A site that mixes charged helical side chains, hydrophobic patches and an exposed strand asks a binder to satisfy charge, shape and backbone hydrogen bonding at once. The BolA-like protein from Dothideomycetes posed this problem for a nanobody. All structures and outcomes here were computed, not measured.

Target sequence: MKLYSSASAVEAPDYLSEAERKVFTIIQEGLQPTKLEVQDISGGCGSMYGIDIVSEKFVGLPVIKQHRLVNQVLGEEIKKWHGVQLKTKAP

Starting nanobody: QVQLQESGGGLVQAGGSLRLSCAASGFTFPIIFTGWYRQAPGKEREFVAWIYDDGSTEYADSVKGRFTISRDNAKNTVYLQMNSLKPEDTAVYYCARIDDSGFTLYIYWGQGTQVTVSS

Computed backbone of the complex, before any changes:
């Protein structure tokens, strides 16, 4: 019996705004995280986000390359922001 | 007071070349990415090219083979050499830069430079 199969995707919490949910979904699909938290930390303006990500895709990467990968996955969305606070970790 | 200033835009005939420059000043944190985006009238801003801190580059499929991104660290300037220009390349070209403080990515945009390619 296989207990460590790729876990089902983390589910977006009900309290996320539409903008937060969009960001959550992008990261969910691009990084298949085992833990993911997304928060607009600009008071709802959508200009600054805080994001915590745990993903197998970070294994073996230094932090700057983990951040590069997140930037690549976020694509056009990150370009709408003034900044993002990232916490990235391998499992 | 991080500032990005684009230059080198203008009017050029199809098949011609232009070189865009993006000069950066006032930055505090190490650069992680510098690149170019463009926005044609009535369209969304789209990716053109990135150059990373390790010198590696990425290009949009629509410009591969025609555009080359490069940088001069001594001048804090990133260049976009645009060859074999087509009318479809007509857009406002924006420089974008992402700095990494180790905890926060900061995103900066220039004001844009117009590139017009006539047939």
């Amino acid at each position: 019996m296989k207990l460590y199969s790729s876990a089902s995707a983390v589910e977006a919490p009900d309290y996320l705004s539409e903008a937060e949910r969009k960001v959550f979904t992008i990261i969910q699909e691009g990084l298949q995280p085992t833990k993911l938290e997304v928060q607009d930390i600009s008071g709802g303006c959508g200009s600054m986000y805080g994001i915590d990500i745990v993903s197998e895709k970070f294994v073996g990467l230094p932090v700057i390359k983990q951040h590069r990968l997140v930037n690549q996955v976020l694509g056009e969305e990150i370009k709408k922001w003034h900044g993002v606070q990232l916490k990235t970790k391998a499992p | 007071q991080v500032q990005l200033q684009e230059s080198g835009g203008g009017l050029v005939q199809a098949g011609g070349s232009l070189r865009l420059s993006c000069a950066a000043s006032g930055f505090t944190f190490p650069i992680i990415f510098t690149g170019w985006y463009r926005q044609a009238p009535g369209k969304e801003r789209e990716f053109v090219a990135w150059i990373y801190d390790d010198g590696s580059t990425e290009y949009a499929d629509s410009v591969k083979g025609r555009f080359t991104i490069s940088r001069d660290n001594a001048k804090n300037t990133v260049y976009l050499q645009m060859n074999s220009l087509k009318p479809e390349d007509t857009a406002v070209y924006y420089c974008a830069r992402i700095d990494d403080s180790g905890f926060t990515l900061y995103i900066y945009w220039g004001q844009g430079t117009q590139v017009t390619v006539s047939s």

Numbering runs sequentially along each chain, not by an antibody scheme. Each variant was built on and compared with the reference, the best design up to that point.

## Variant 1: Y52A, D54L

In the binder's CDR2, Y52 lay against target R68 and hydrogen-bonded to Q72, while binder D54 formed a salt bridge with R68. Y52A with D54L gave a far poorer predicted binder. No reliable pose emerged, but losing both a ring and a negative charge beside the arginine probably mattered.

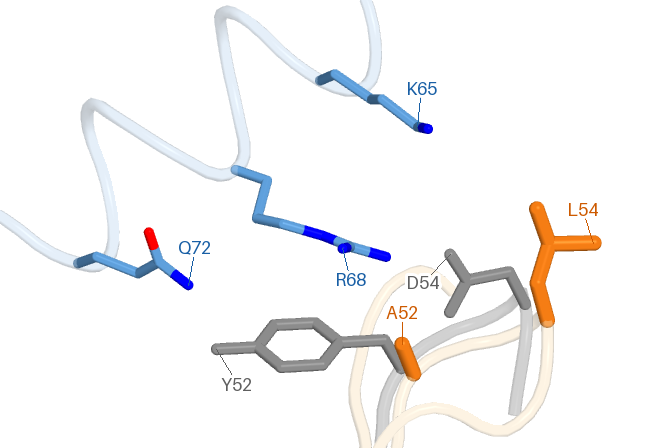
Y52A and D54L overlaid on the reference pose, with old side chains gray, new ones orange, and target K65, R68 and Q72 blue. These views use one predicted model apiece and draw its polar contacts as dashes; the text counts only contacts that most of the models share.

## Variant 2: F33L, I107P

F33L changed a CDR1 contact with target N71. I107P replaced a CDR3 residue that touched target I78, H82 and G83 and paired with the H82 backbone. The modelled interaction got weaker. The pose was uncertain, though proline, lacking an amide hydrogen, may have disrupted that pairing.

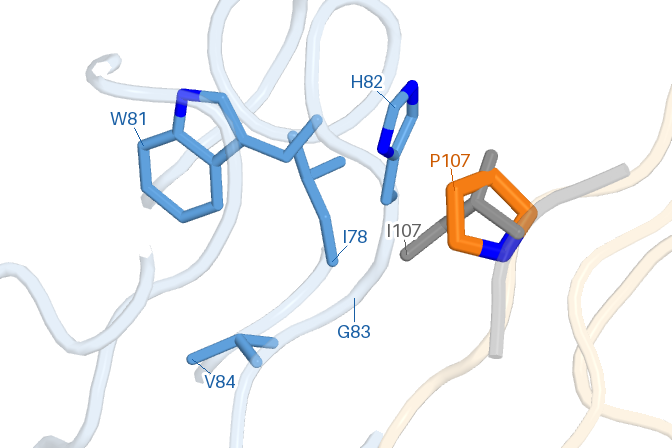
I107P near target I78, H82 and G83.

## Variant 3: T104P, L105F

T104P and L105F altered neighbouring CDR3 residues: the threonine rested on target Q85, and the leucine touched target H67, V84 and L86 while hydrogen-bonding to the V84 backbone. This variant scored below the reference. It could not be placed confidently; either proline's rigidity or phenylalanine's bulk might have strained the pairing.

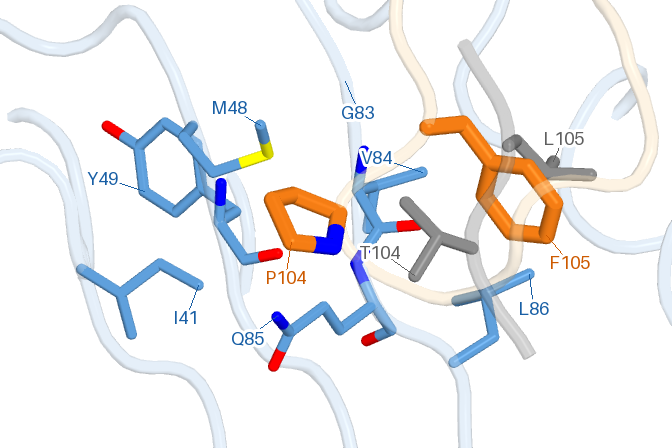
T104P and L105F overlaid on the reference pose near target V84, Q85 and L86.

## Variant 4: I32L, I107V

I32L reshaped a CDR1 residue that grazed target H67 and R68, while I107V shortened the side chain against target I78, H82 and G83. The pair was predicted to be helpful and was carried forward. L32 now nestled against target R68 and N71, and V107 kept its packing and backbone bond with H82. Closer helix contact may explain the gain, though neither replacement was tested alone.

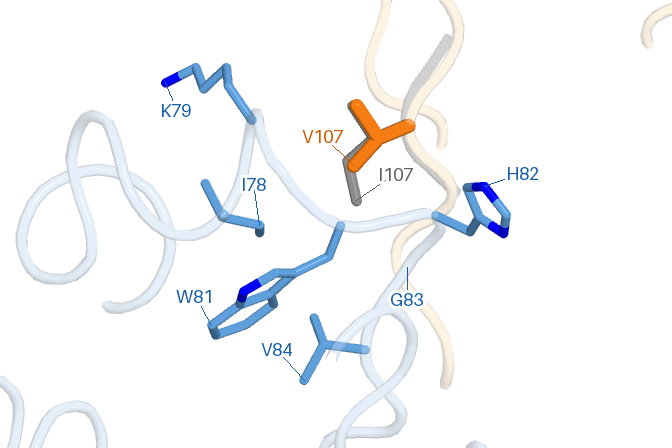
I107V beside target I78, W81 and H82.

## Variant 5: F33A, S56G

F33A removed a ring lying against target N71 and K79, and S56G removed a CDR2 hydroxyl, at a position hydrogen-bonded to target R68. The result, a better predicted binder, became the reference. Neither new residue made a lasting contact, but framework Y37 gained packing and a hydrogen bond with target E76. Less bulk perhaps let the framework settle closer.

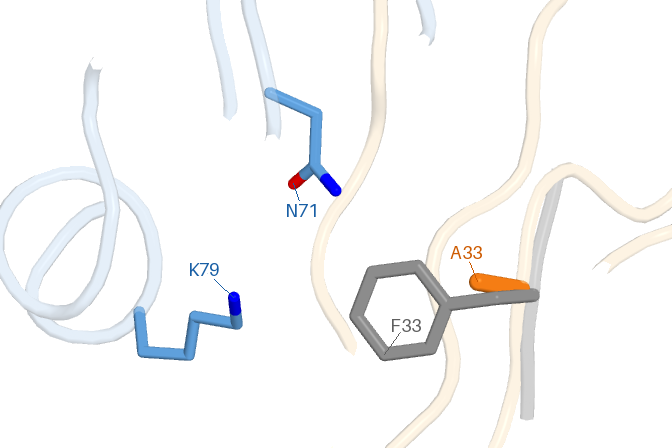
F33A near target N71 and K79.

## Variant 6: G102S, L105D

G102S enlarged a CDR3 residue that skimmed target V63 and H67, and L105D put a charge where leucine met target H67, I78, V84 and L86. Together they were expected to reduce affinity sharply. No dependable pose resulted; burying a carboxylate among hydrophobic groups was a plausible cost.

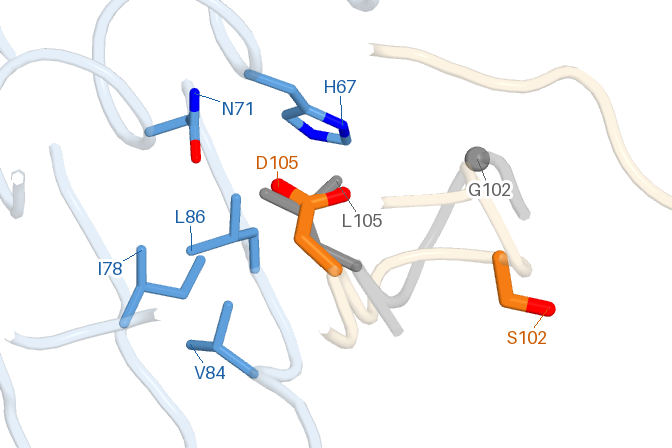
G102S and L105D overlaid on the reference pose near target H67, I78, V84 and L86.

## Variant 7: Y52F, F103S

Y52F took the hydroxyl from a ring touching target R68 and Q72, while F103S shrank a CDR3 residue paired with the target's L86 backbone. The combination was predicted to be harmful. S103 retained the backbone bond, and F52 kept R68 but lost Q72. That loss, or serine's weaker preference for strands, could have contributed.

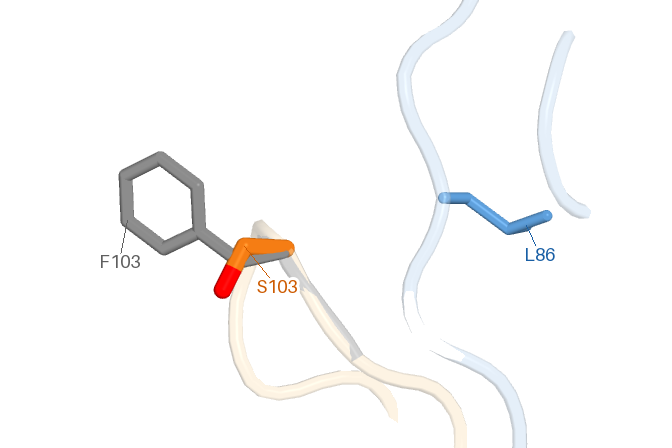
F103S beside target L86.

## Variant 8: Y52F, L105I

Y52F, beside target R68 and Q72, now came with L105I, which moved the branch point of the side chain among target H67, I78, V84 and L86. The modelled interaction became much weaker. With no trustworthy pose, the cause was unclear, although the milder loss in variant 7 suggested that branching near the backbone suited position 105 poorly.

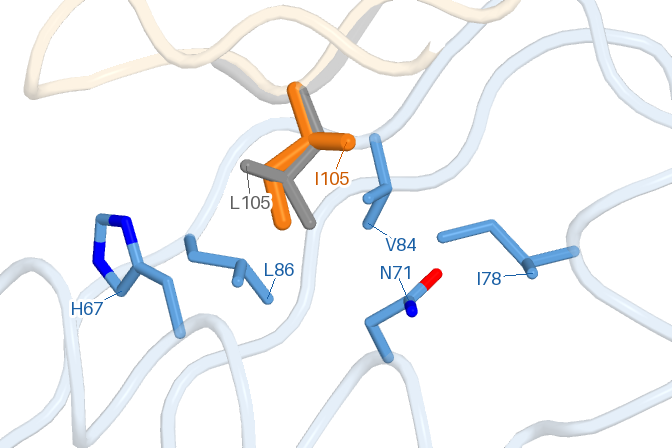
L105I among target H67, I78, V84 and L86.

## Variant 9: D100L, G102V

In CDR3, D100 leaned on and hydrogen-bonded to target H67, while binder G102 only brushed V63 and H67. D100L with G102V scored far below the reference. The binding geometry was unresolved, but leucine cannot form side-chain hydrogen bonds, and valine may have restricted the loop.

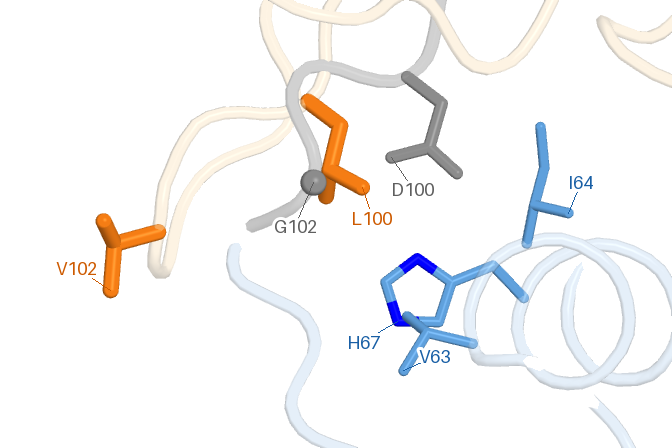
D100L and G102V near target V63, I64 and H67.

## Variant 10: E58T

E58T exchanged a CDR2 glutamate that scarcely reached target Q72 for a shorter, neutral residue. The modelled interaction got stronger, making this the reference. T58 had no persistent target contact. Elsewhere, binder Y37 gained a hydrogen bond to target K79, and binder D53 a salt bridge to R68; binder D54 gained packing against R68 but lost its bridge to target K65. The benefit therefore seemed indirect.

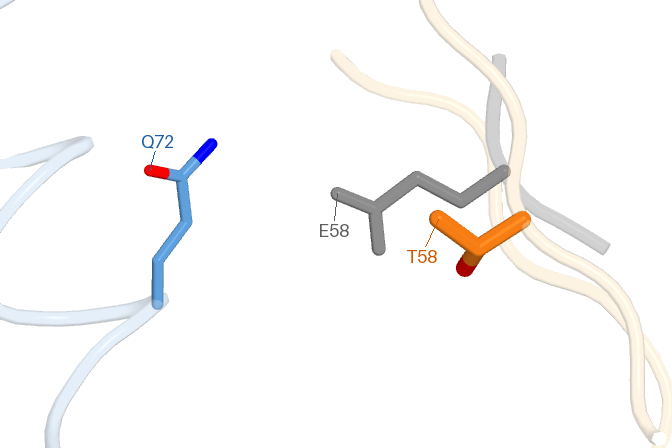
E58T near target Q72.

## Variant 11: L105S

L105S put a small polar residue where leucine contacted target H67, I78, V84 and L86. It was predicted to be harmless, scoring about level with the reference, which kept leucine. S105 preserved the V84 backbone bond and added a hydrogen bond to target N71, possibly offsetting the lost packing.

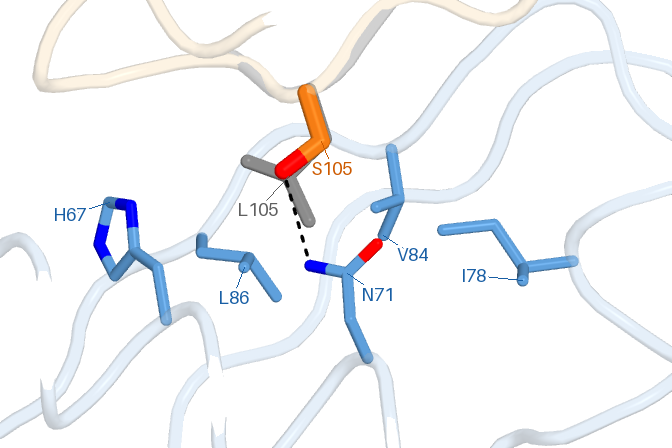
L105S near target H67, N71 and V84.

## Variant 12: L105F, V107I

L105F enlarged that same leucine, and V107I extended a valine touching target I78, K79, W81 and H82. This was a much poorer predicted binder. Both backbone bonds survived, F105 added contact with target N71, and binder Y52 gained a hydrogen bond to it. However, I107 traded target I78 and K79 for G83. The larger side chains may have crowded the strand despite the added contacts.

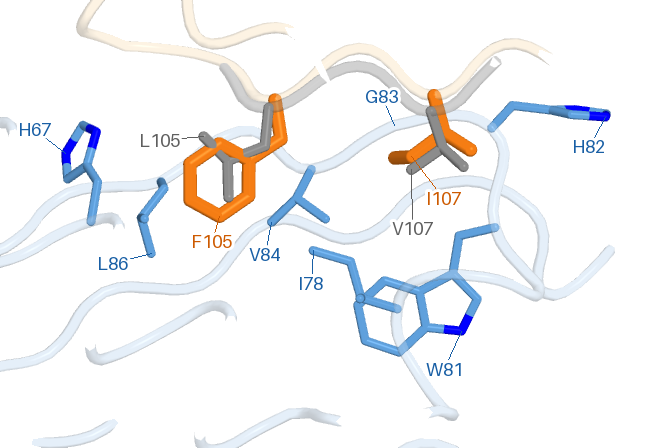
L105F and V107I near target I78, H82, G83 and V84.

## Variant 13: D100N

D100N neutralized the aspartate that lay against and hydrogen-bonded to target H67, with little change in size. The replacement was predicted to be very harmful. N100 kept the hydrogen bond but lost the packing, suggesting that the carboxylate's charge or precise geometry mattered beyond hydrogen bonding alone.

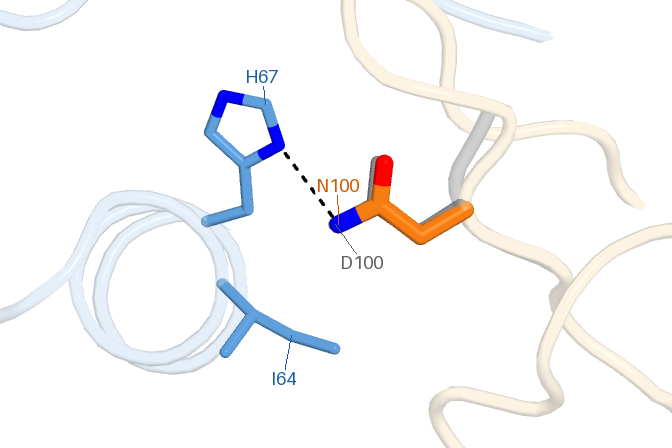
D100N beside target I64 and H67.

## Variant 14: G56S, D100T

G56S restored serine where glycine had no stable contact, and D100T changed the partner of target H67. Predicted affinity fell steeply. S56 remained disengaged, while T100 hydrogen-bonded to H67 and touched target I64. Given D100N, the missing carboxylate was the likelier cause.

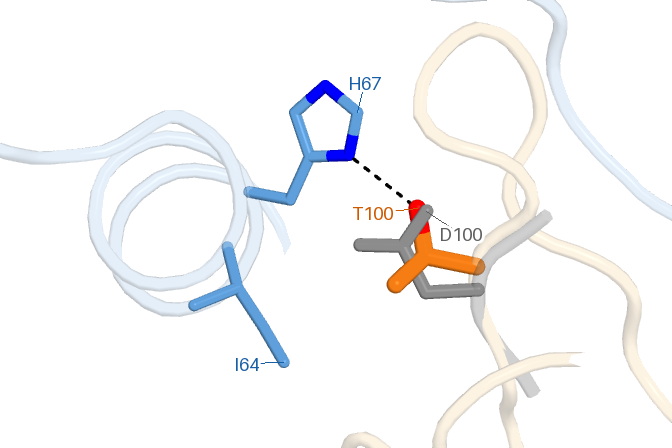
D100T beside target I64 and H67.

## Variant 15: I98L, G102N

I98L reshaped a CDR3 residue resting on target I78 and K79, and G102N added a side chain at the fringe of target V63 and H67. The variant scored far below the reference. L98 shifted to target N71, and N102 merely grazed H67. Binder D54 regained its bridge to target K65, but three binder-to-target links disappeared: L32 to N71, Y52 to Q72, and the Y37 hydrogen bond to K79. Either replacement might have displaced the wider interface.

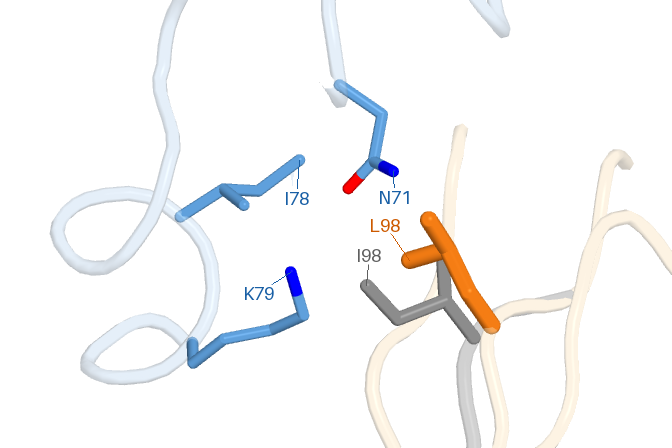
I98L near target N71, I78 and K79.

## Variant 16: L105Y, Y106E

L105Y introduced a ring where leucine met target H67, I78, V84 and L86, and Y106E charged a CDR3 position in slight contact with target H82 and G83. The pair was expected to reduce affinity greatly. No convincing pose was found, leaving tyrosine's bulk and glutamate's charge both possible causes.

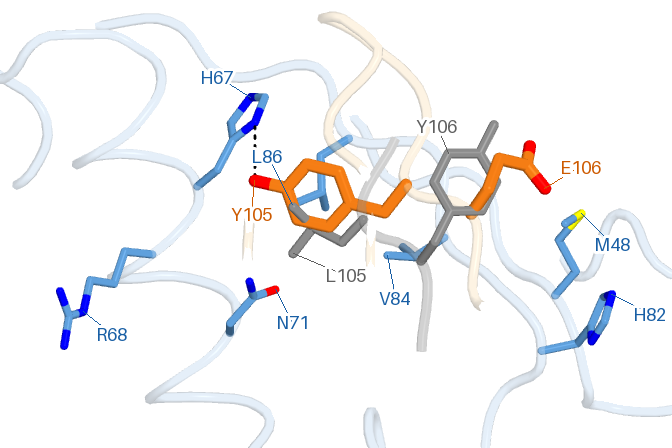
L105Y and Y106E overlaid on the reference pose near target H67, H82, V84 and L86.

## The design and its site

Variant 10 was the best overall, carrying I32L, F33A, S56G, E58T and I107V. It was a far better predicted binder than the start, with an interface modelled at moderate confidence.

Final nanobody: QVQLQESGGGLVQAGGSLRLSCAASGFTFPILATGWYRQAPGKEREFVAWIYDDGGTTYADSVKGRFTISRDNAKNTVYLQMNSLKPEDTAVYYCARIDDSGFTLYVYWGQGTQVTVSS

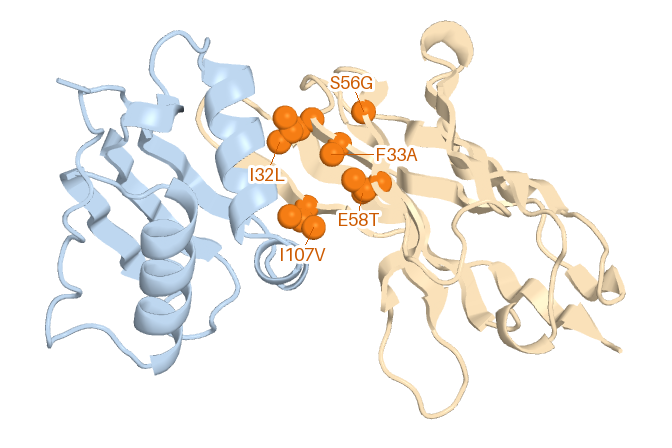
The final complex, with the target pale blue, the binder pale orange, and side chains differing from the start as orange spheres.

The predictions favored a CDR3 strand whose positions 103, 105 and 107 paired with the backbones of target L86, V84 and H82. Leucine or serine suited binder position 105, while the aliphatic I98 and V107 covered target I78 and K79. Aspartate at 100, facing target H67, was the clearest side-chain preference.

Along the helices, the favored design surrounded target R68 with hydrophobic L32, aromatic Y52 and acidic D53 and D54. Framework aromatics Y37, W50 and W109 engaged target K79, while small, neutral residues sufficed at binder positions 33, 56 and 58.

The predictions disfavored neutralizing D100. On the less direct evidence of paired replacements, they also disfavored proline in the CDR3 strand, rings, aspartate or isoleucine at 105, larger residues at 102, and stripping target R68 of its partners.